Substitutions in a nanobody against a DUF3870 protein

The target is a DUF3870 domain-containing protein from Eubacteriales: MKYPNNSILVVGQAKPSRDDAIYMTHGEFYISLVVERDSGWILDVECNTILSVTSDFVASMFVGKNLRTDLQVLEAEIRSRYFALTQKPLIACMKDAYHRYIAVTGEN

The starting binder is a 116-residue nanobody: EVQLVESGGGLVQPGRSLTLSCAASGFPVSRVLIGWYRQAPGKQRELVAAIVFQNIMYADSVKGRFTISRDNAKNSIYLQMNSLRPEDTALYYCAALFLRSGEGYWGQGTQVTVSS

The predicted pose of the binder on its target:
């Protein structure tokens, strides 16, 4: 049995900066969030990083946070703990995923 | 083999306390999202409380009354339920979600009935 029936998938994406886009083969950064629909709890996370340790570290920051209420906490954690060229893309991906979540659930 | 075994359910009066236990086998509880869901008759199953990594999640309806804990040595989780109300009456399930794969496992459930 896969994820709970009341969960949804939201995918945030961000266009890398001009310099990042030149060096990235796919051109965009993505984060997939499995979110419990009504509560906003983040149940699982994966992003399109090359190395699994990087994706696992991102998951450790996000899983168990609440997408409705914890954007500022998550942004602060990313800025203080995630040192990569994808730091700003990750923050943008998170915010894009939030907006998609709000659009799907009808909450503002 | 993955197994989740709940215990501690029962009939209690409003305002009383109850402790649920879930013993896990086949995987370490420290490596999964693990917690408690409940389902009242005619309602959808809802998250009550869960632990993953250093994060703890609570439903708004139970914050301040329920406390989840994890004991890695006993490979178990617990739900301390204080100030129980009739609306807490439900079948309580221990559930584990394996990250990345998205595989989920449920216990059989333990009934909690809060009634005078």
């Amino acid at each position: 049995m896969k994820y709970p029936n009341n969960s949804i998938l939201v995918v945030g994406q961000a266009k890398p900066s001009r310099d990042d886009a030149i060096y990235m083969t796919h051109g965009e950064f993505y984060i997939s969030l499995v979110v419990e629909r009504d509560s906003g709890w983040i149940l699982d996370v994966e992003c399109n990083t090359i190395l699994s340790v990087t994706s696992d570290f991102v998951a450790s920051m996000f899983v168990g946070k609440n997408l409705r209420t914890d954007l500022q906490v998550l942004e602060a954690e990313i800025r203080s703990r995630y040192f990569a060229l994808t730091q700003k893309p990750l923050i943008a991906c998170m915010k894009d995923a939030y907006h998609r979540y709000i659009a799907v659930t009808g909450e503002n | 083999e993955v197994q989740l075994v709940e215990s501690g359910g029962g009939l209690v009066q409003p305002g009383r306390s109850l402790t649920l236990s879930c013993a896990a086998s086949g995987f370490p509880v420290s490596r999964v999202l693990i917690g408690w869901y409940r389902q009242a008759p005619g309602k959808q199953r809802e998250l009550v409380a869960a632990i993953v990594f250093q994060n703890i999640m609570y439903a708004d309806s139970v914050k301040g009354r329920f406390t989840i804990s994890r004991d890695n040595a006993k490979n178990s989780i617990y739900l301390q339920m204080n100030s129980l109300r009739p609306e807490d009456t439900a079948l309580y399930y221990c559930a584990a979600l394996f990250l990345r794969s998205g595989e989920g496992y449920w216990g059989q459930g333990t009934q909690v009935t809060v009634s005078s």

The site includes the target's N-terminal loop (M1 to N6), strand residues E36 and W41 to E46, a helical stretch from S52 to S60, and the loop at V63 to K65. At the start, the binder's CDR1 loop touches target L43, its CDR2 lies against target W41, S60, V63 and G64, and its CDR3 spans from the target's N-terminus to D44 and D56. Numbering is sequential along each chain and follows no antibody scheme. All structures and binding changes here are computed, with none measured.

Step 1. Problem: Is complex formation predicted to be favoured or disfavoured by L33V+F53S+L99K+G102D? Solution: Disfavoured, so the starting design stays. Binder L33, F53 and L99 rest against target L43, S60/V63 and D44 respectively, and G102 shares a backbone hydrogen bond with target Y3. The variant cannot be placed reliably on the target. Losing so much nonpolar surface may be responsible, but no single substitution can be blamed.

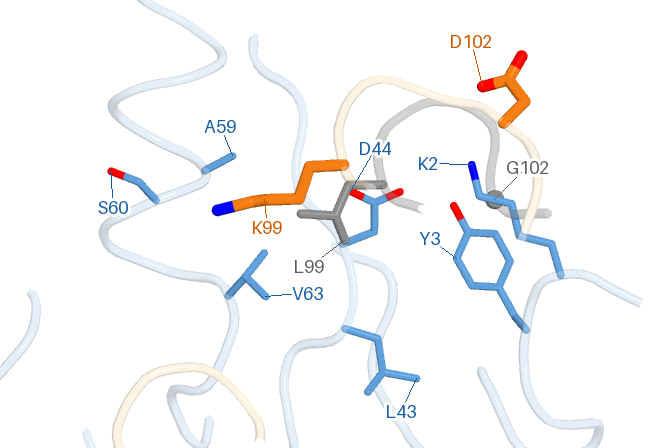
L99K and G102D near target Y3, L43 and D44, with old side chains gray, new ones orange and target residues blue. The close-ups each come from a single predicted structure, whose polar contacts are dashed; a bond that most other predictions lack is treated as absent in the text.

Step 2. Problem: Does the N55E variant show enhanced predicted affinity over the starting design? Solution: No, diminished. Binder N55 hydrogen-bonds to the backbone of target V63 and lies against G64, whereas the variant has no dependable binding geometry. Asparagine can donate a hydrogen bond to a backbone carbonyl and charged glutamate cannot, which plausibly explains the loss.

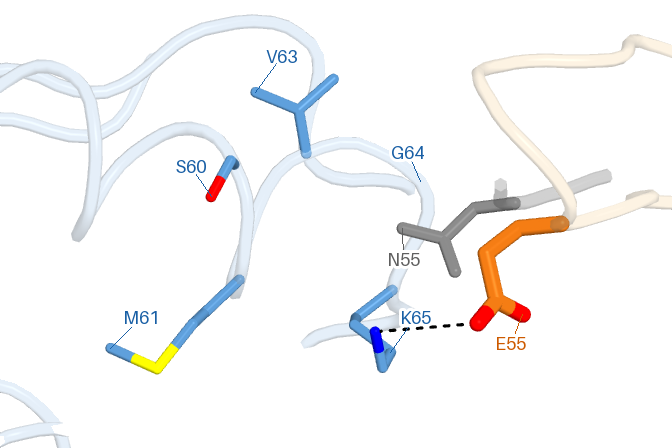
N55E beside target V63, G64 and K65.

Step 3. Problem: Would G104V be expected to change how the nanobody binds? Solution: Yes, it is predicted to bind more strongly, and this becomes the best design so far. Valine keeps glycine's backbone hydrogen bond with target M1 and adds packing against target Y3, whose ring probably suits a small nonpolar neighbour. In the binder's framework, Y37 now meets target P4 and L47 makes a backbone hydrogen bond to target E36, while W106 leaves target M1.

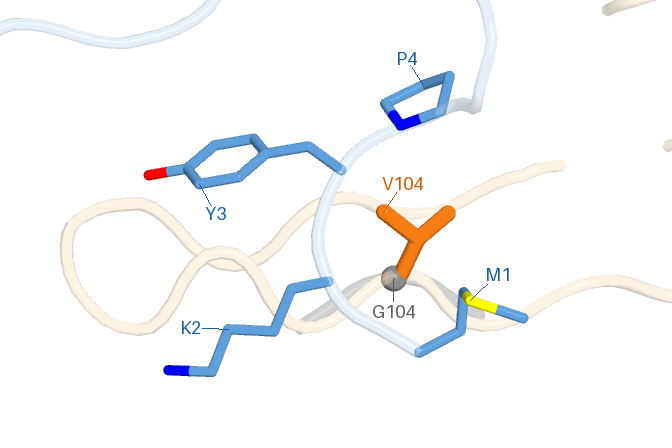
G104V beside target M1, K2, Y3 and P4.

Step 4. Problem: Is modelled complex formation favoured or disfavoured by L99Y? Solution: Strongly disfavoured. Leucine sits against target D44 on the strand, while tyrosine meets target A59 on the helix instead. In this sequence context, the new contact may be a poor exchange for the old.

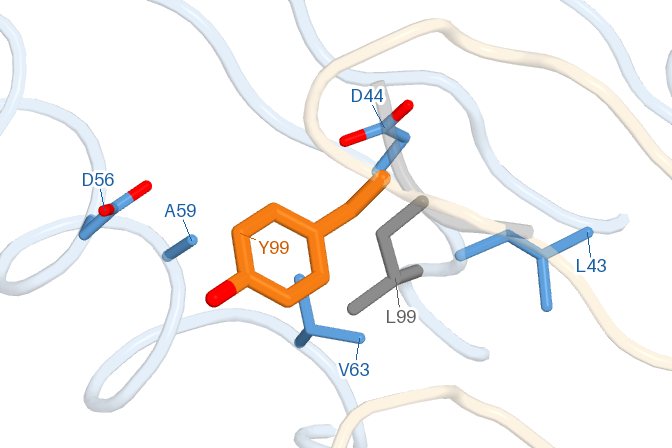
L99Y among target D44, A59 and V63.

Step 5. Problem: Does R31K+L97I enhance predicted affinity over the best design so far? Solution: Yes, and both substitutions are carried forward. Position 31 in CDR1 has no lasting target contact before or after. In CDR3, L97 touches target Y3, and the differently branched isoleucine reaches P4 as well. That makes L97I the likelier contributor, though it is not tested alone. The gain comes despite binder L47 losing its packing with target E36, and V104 its backbone bond with target M1.

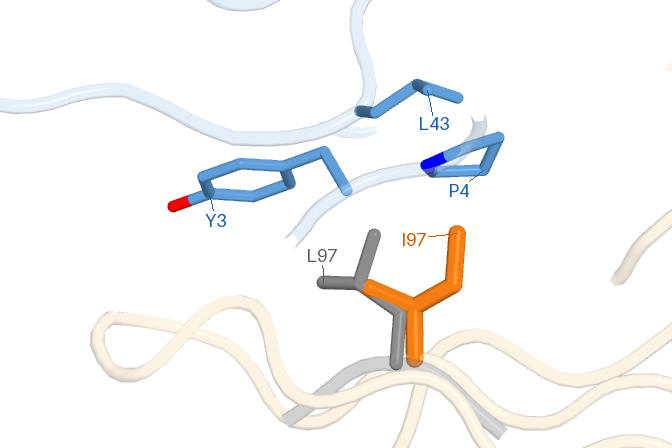
L97I near target Y3, P4 and L43.

Step 6. Problem: Would L99Y+S101Q leave the nanobody binding any differently? Solution: No, essentially no differently in the prediction, and the pair is not kept. Position 99 moves from target D44 to V63, and Q101 gives up serine's faint contact with target K2 and Y3. Binder I97 trades target Y3 and P4 for L43, G102 loses its bond with target Y3, and R100 gains packing against target S55 and D56. Gains and losses appear to cancel.

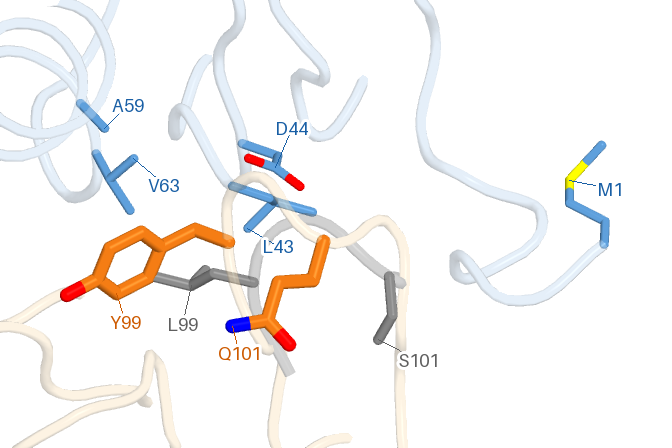
L99Y and S101Q near target D44, A59 and V63.

Step 7. Problem: Does the prediction favour or disfavour complex formation after L33M+M57V? Solution: It strongly disfavours it. Binder L33 contacts target L43, and M57 spans target W41 and G64, but the variant finds no convincing placement. Valine may be too short for that span, although the change at 33 could also account for the loss.

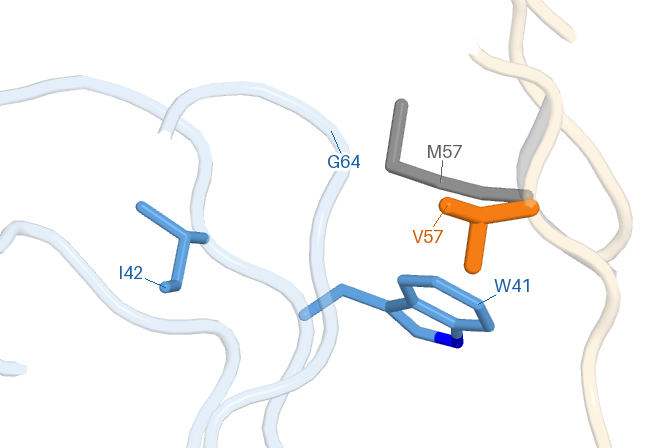
M57V near target W41, I42 and G64, with the variant overlaid on the earlier design's pose.

Step 8. Problem: Does the F53Y+N55T+G102I+V104D variant show enhanced computed affinity? Solution: No, greatly diminished. Binder N55 and G102 hydrogen-bond to the target backbone, while F53 and V104 touch target S60 and Y3. The variant's position is too uncertain to assign contacts. A charge in place of the valine beside target Y3 is one plausible cost among several.

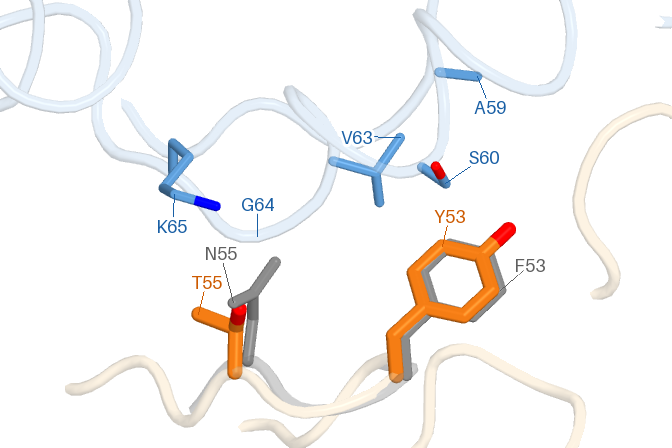
N55T and F53Y near target S60, V63 and G64.

Step 9. Problem: Would I97L+S101R+G102S+V104S alter predicted binding? Solution: Yes, it becomes much weaker. S104 hydrogen-bonds to the backbone of target M1 and K2 but abandons Y3, and S102 touches target Y3 without glycine's backbone bond. L97 exchanges target P4 for L43, and R101 only grazes target D44, which binder L99 no longer contacts. The new hydrogen bonds, which must compete with water, seem not to repay these losses.

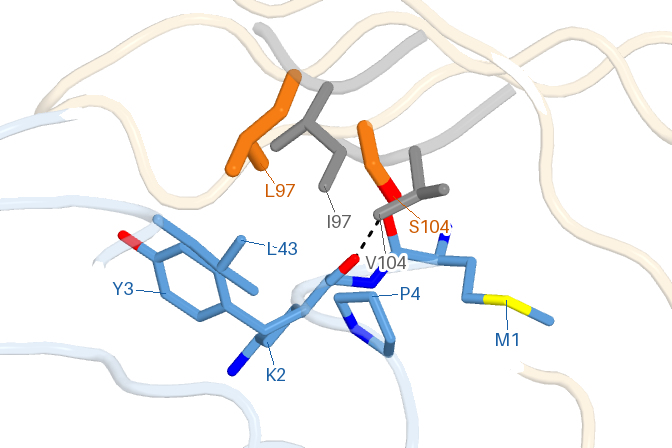
V104S and I97L near target M1, K2, Y3 and L43.

Step 10. Problem: Is complex formation expected to be favoured or disfavoured by Y58Q+I97L+G102S+V104S? Solution: Heavily disfavoured. Position 58 remains at the edge of target W41, but positions 97, 102 and 104 all let go of target Y3, with S104 bonding to target K2 instead. Binder R45, L47 and L99 also lose target N6, E36 and D44 respectively, suggesting a general loosening of the interface.

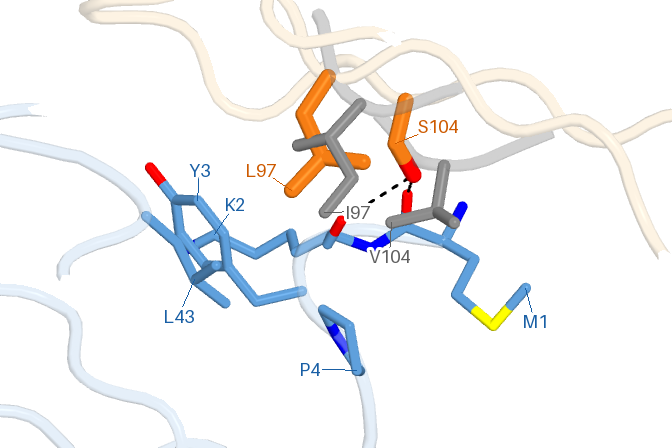
V104S and I97L beside target K2, Y3 and P4.

Step 11. Problem: Does L33M alone enhance predicted affinity over the best design so far? Solution: No, it is sharply diminished. Both side chains touch target L43, and the only contact lost is the backbone hydrogen bond from binder R45 to target N6. The contacts hardly explain so large a drop. Perhaps branched leucine fits here better than flexible methionine.

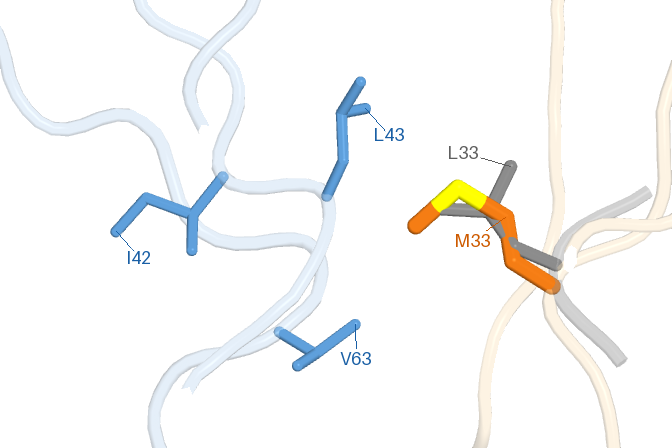
L33M beside target I42, L43 and V63.

Step 12. Problem: Would the nanobody be expected to bind differently with L33F+L99H+S101G+V104F? Solution: Yes, far more weakly. Rings replace the aliphatic side chains that meet target L43, D44 and Y3, and glycine adds flexibility to CDR3. No trustworthy bound arrangement emerges, so crowding is only a possible explanation.

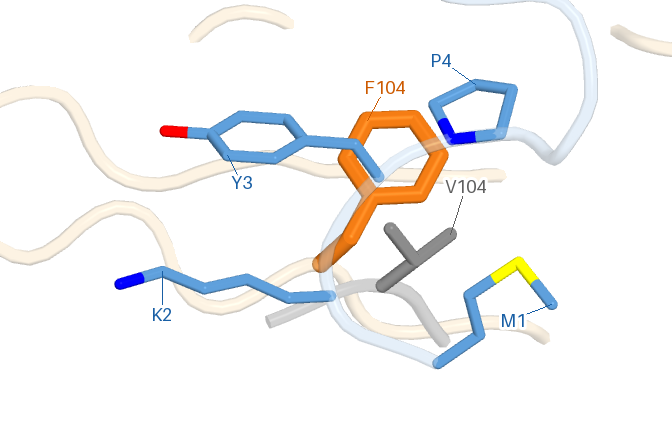
V104F beside target M1, K2, Y3 and P4.

Step 13. Problem: Is the computed complex favoured or disfavoured by M57E+A59V+L99F+S101K? Solution: Strongly disfavoured, with no well-defined placement. Binder A59 and S101 have little contact to lose, whereas M57 rests against target W41 and G64, and L99 against target D44. A carboxylate is probably a poor substitute for methionine beside tryptophan, though its effect is not isolated.

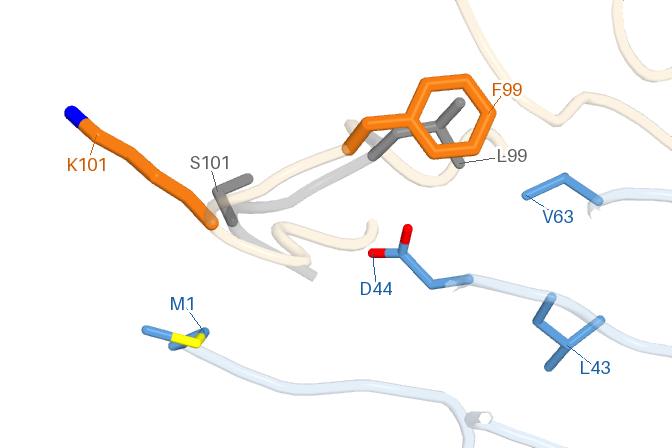
L99F and S101K near target L43, D44 and V63, with the variant overlaid on the earlier design's pose.

Step 14. Problem: Does F53Y+I97L+S101K+G102S show enhanced modelled affinity? Solution: No, much diminished. Y53 keeps the contact with target S60, and K101 merely brushes target D44. L97 loses target P4, and S102 replaces the backbone pairing with target Y3 by another hydrogen bond and packing. Binder L99 slips from target D44 to V63, while R100 gains target S55. As in steps 9 and 10, I97L+G102S may unsettle CDR3.

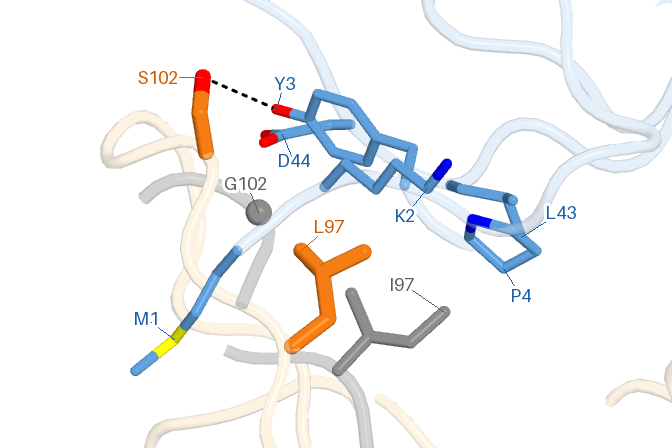
G102S and I97L near target Y3, P4 and D44.

Step 15. Problem: Would F53N make any difference to predicted binding? Solution: No, essentially none, and the best design so far stands. Phenylalanine lies against target S60, while asparagine makes no persistent contact. An aromatic ring on this small polar residue apparently contributes little.

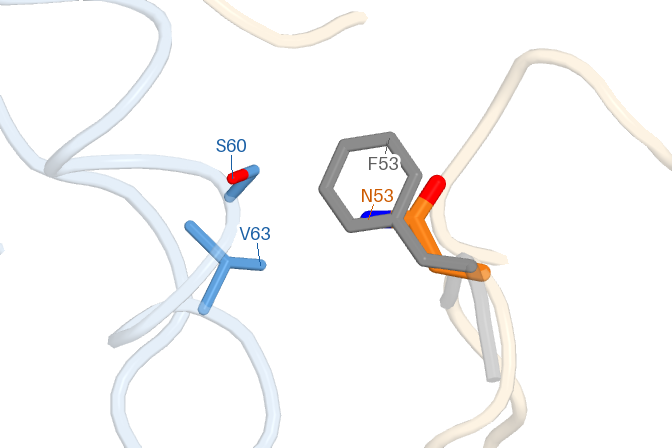
F53N near target S60 and V63.

Step 16. Problem: Is complex formation predicted to be favoured or disfavoured by F53N+Y58L+L99Y+S101Q? Solution: Favoured, and all four are carried forward. Y99 keeps target D44 while adding A59 and V63, and binder R100 gains packing with target S55 and A59. N53, L58 and Q101 make little or no contact. As in step 6, binder I97 moves from target Y3 and P4 to L43, and G102 loses its backbone bond. Unlike in steps 4 and 6, tyrosine bridges strand, helix and loop, which may explain the gain. Only Y58L is new, but its faint contact with target W41 does not reveal its role.

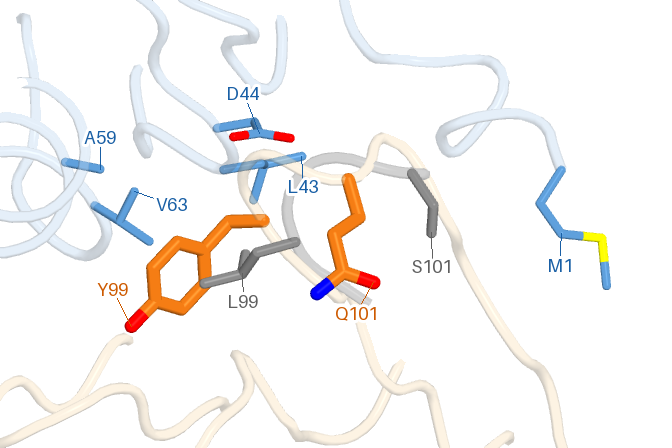
L99Y and S101Q near target L43, D44, A59 and V63.

Step 17. Problem: Does V52K+I97E+Y99W+R100K enhance predicted affinity over the best design so far? Solution: No, it is greatly diminished, and the variant has no reliable pose. Binder V52 and I97 face target V63 and L43, nonpolar partners that probably tolerate charges badly. The broad contacts of binder Y99 and R100 are also put at risk, so the causes cannot be separated.

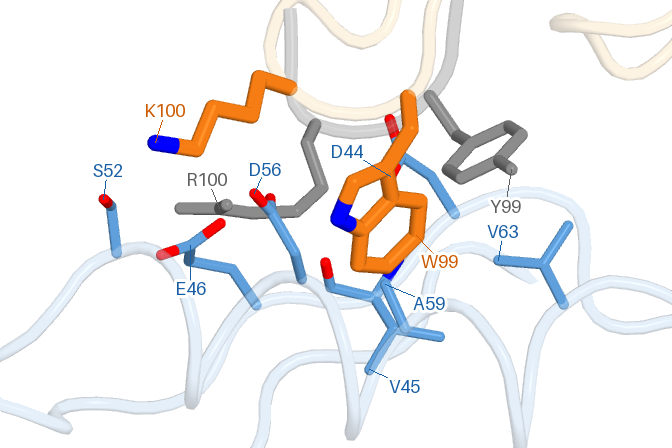
Y99W and R100K near target D44, E46, D56 and A59, with the variant overlaid on the earlier design's pose.

Step 18. Problem: Would L58N+I97L+R100K+G102A leave the nanobody binding any differently? Solution: Yes, it is predicted to bind far more weakly. N58 stays peripheral, L97 and A102 gain packing with target Y3, and binder L47 meets target W41. K100 keeps the backbone bond to target D44 and the salt bridge with D56, and hydrogen-bonds to S55, but loses target E46 and A59. Arginine's broad guanidinium group may serve both acids better than lysine's amine, though the other substitutions could share the blame.

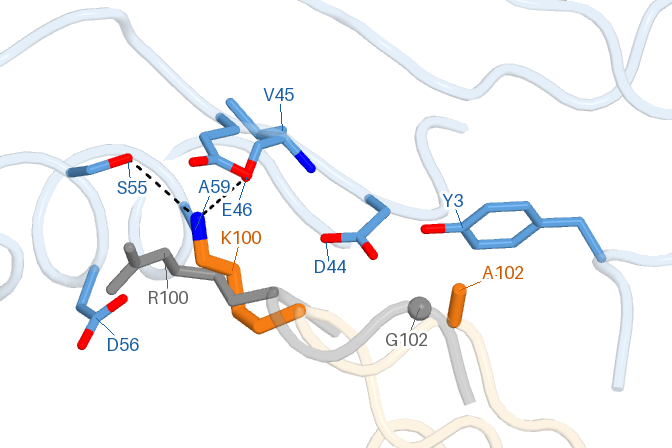
R100K and G102A near target Y3, D44, E46 and D56.

The best design overall comes from step 16. It carries R31K+F53N+Y58L+L97I+L99Y+S101Q+G104V, has a confidently modelled interface, and is predicted to bind far better than the start.

Its sequence is: EVQLVESGGGLVQPGRSLTLSCAASGFPVSKVLIGWYRQAPGKQRELVAAIVNQNIMLADSVKGRFTISRDNAKNSIYLQMNSLRPEDTALYYCAAIFYRQGEVYWGQGTQVTVSS

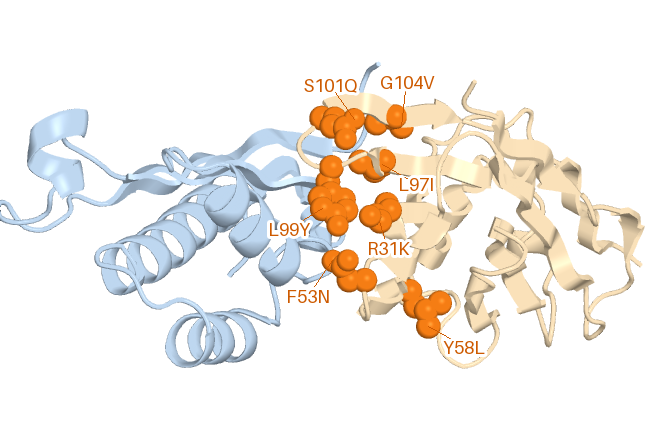
The final complex, with the target pale blue, the binder pale orange and side chains that differ from the start as orange spheres.

What, then, does this target want from a binder? The predictions favour aliphatic side chains on its nonpolar patches: binder L33 and I97 on target L43, V52 on target V63, M57 on target W41, and V104 on target Y3. They favour N55 as a hydrogen-bond partner for the target backbone at V63, and R100 between target E46 and D56. Tyrosine at binder position 99 is favoured only in the combination where it reaches target D44, A59 and V63 together, while position 53 can do without its ring.

Single substitutions give the firmest guidance for the binder: keep leucine over methionine at 33, asparagine over glutamate at 55, and valine over glycine at 104. More tentatively, because the evidence comes from combinations, the predictions favour avoiding charges at 52, 57 and 97, polar side chains at 104, lysine at 100, and replacement of G102.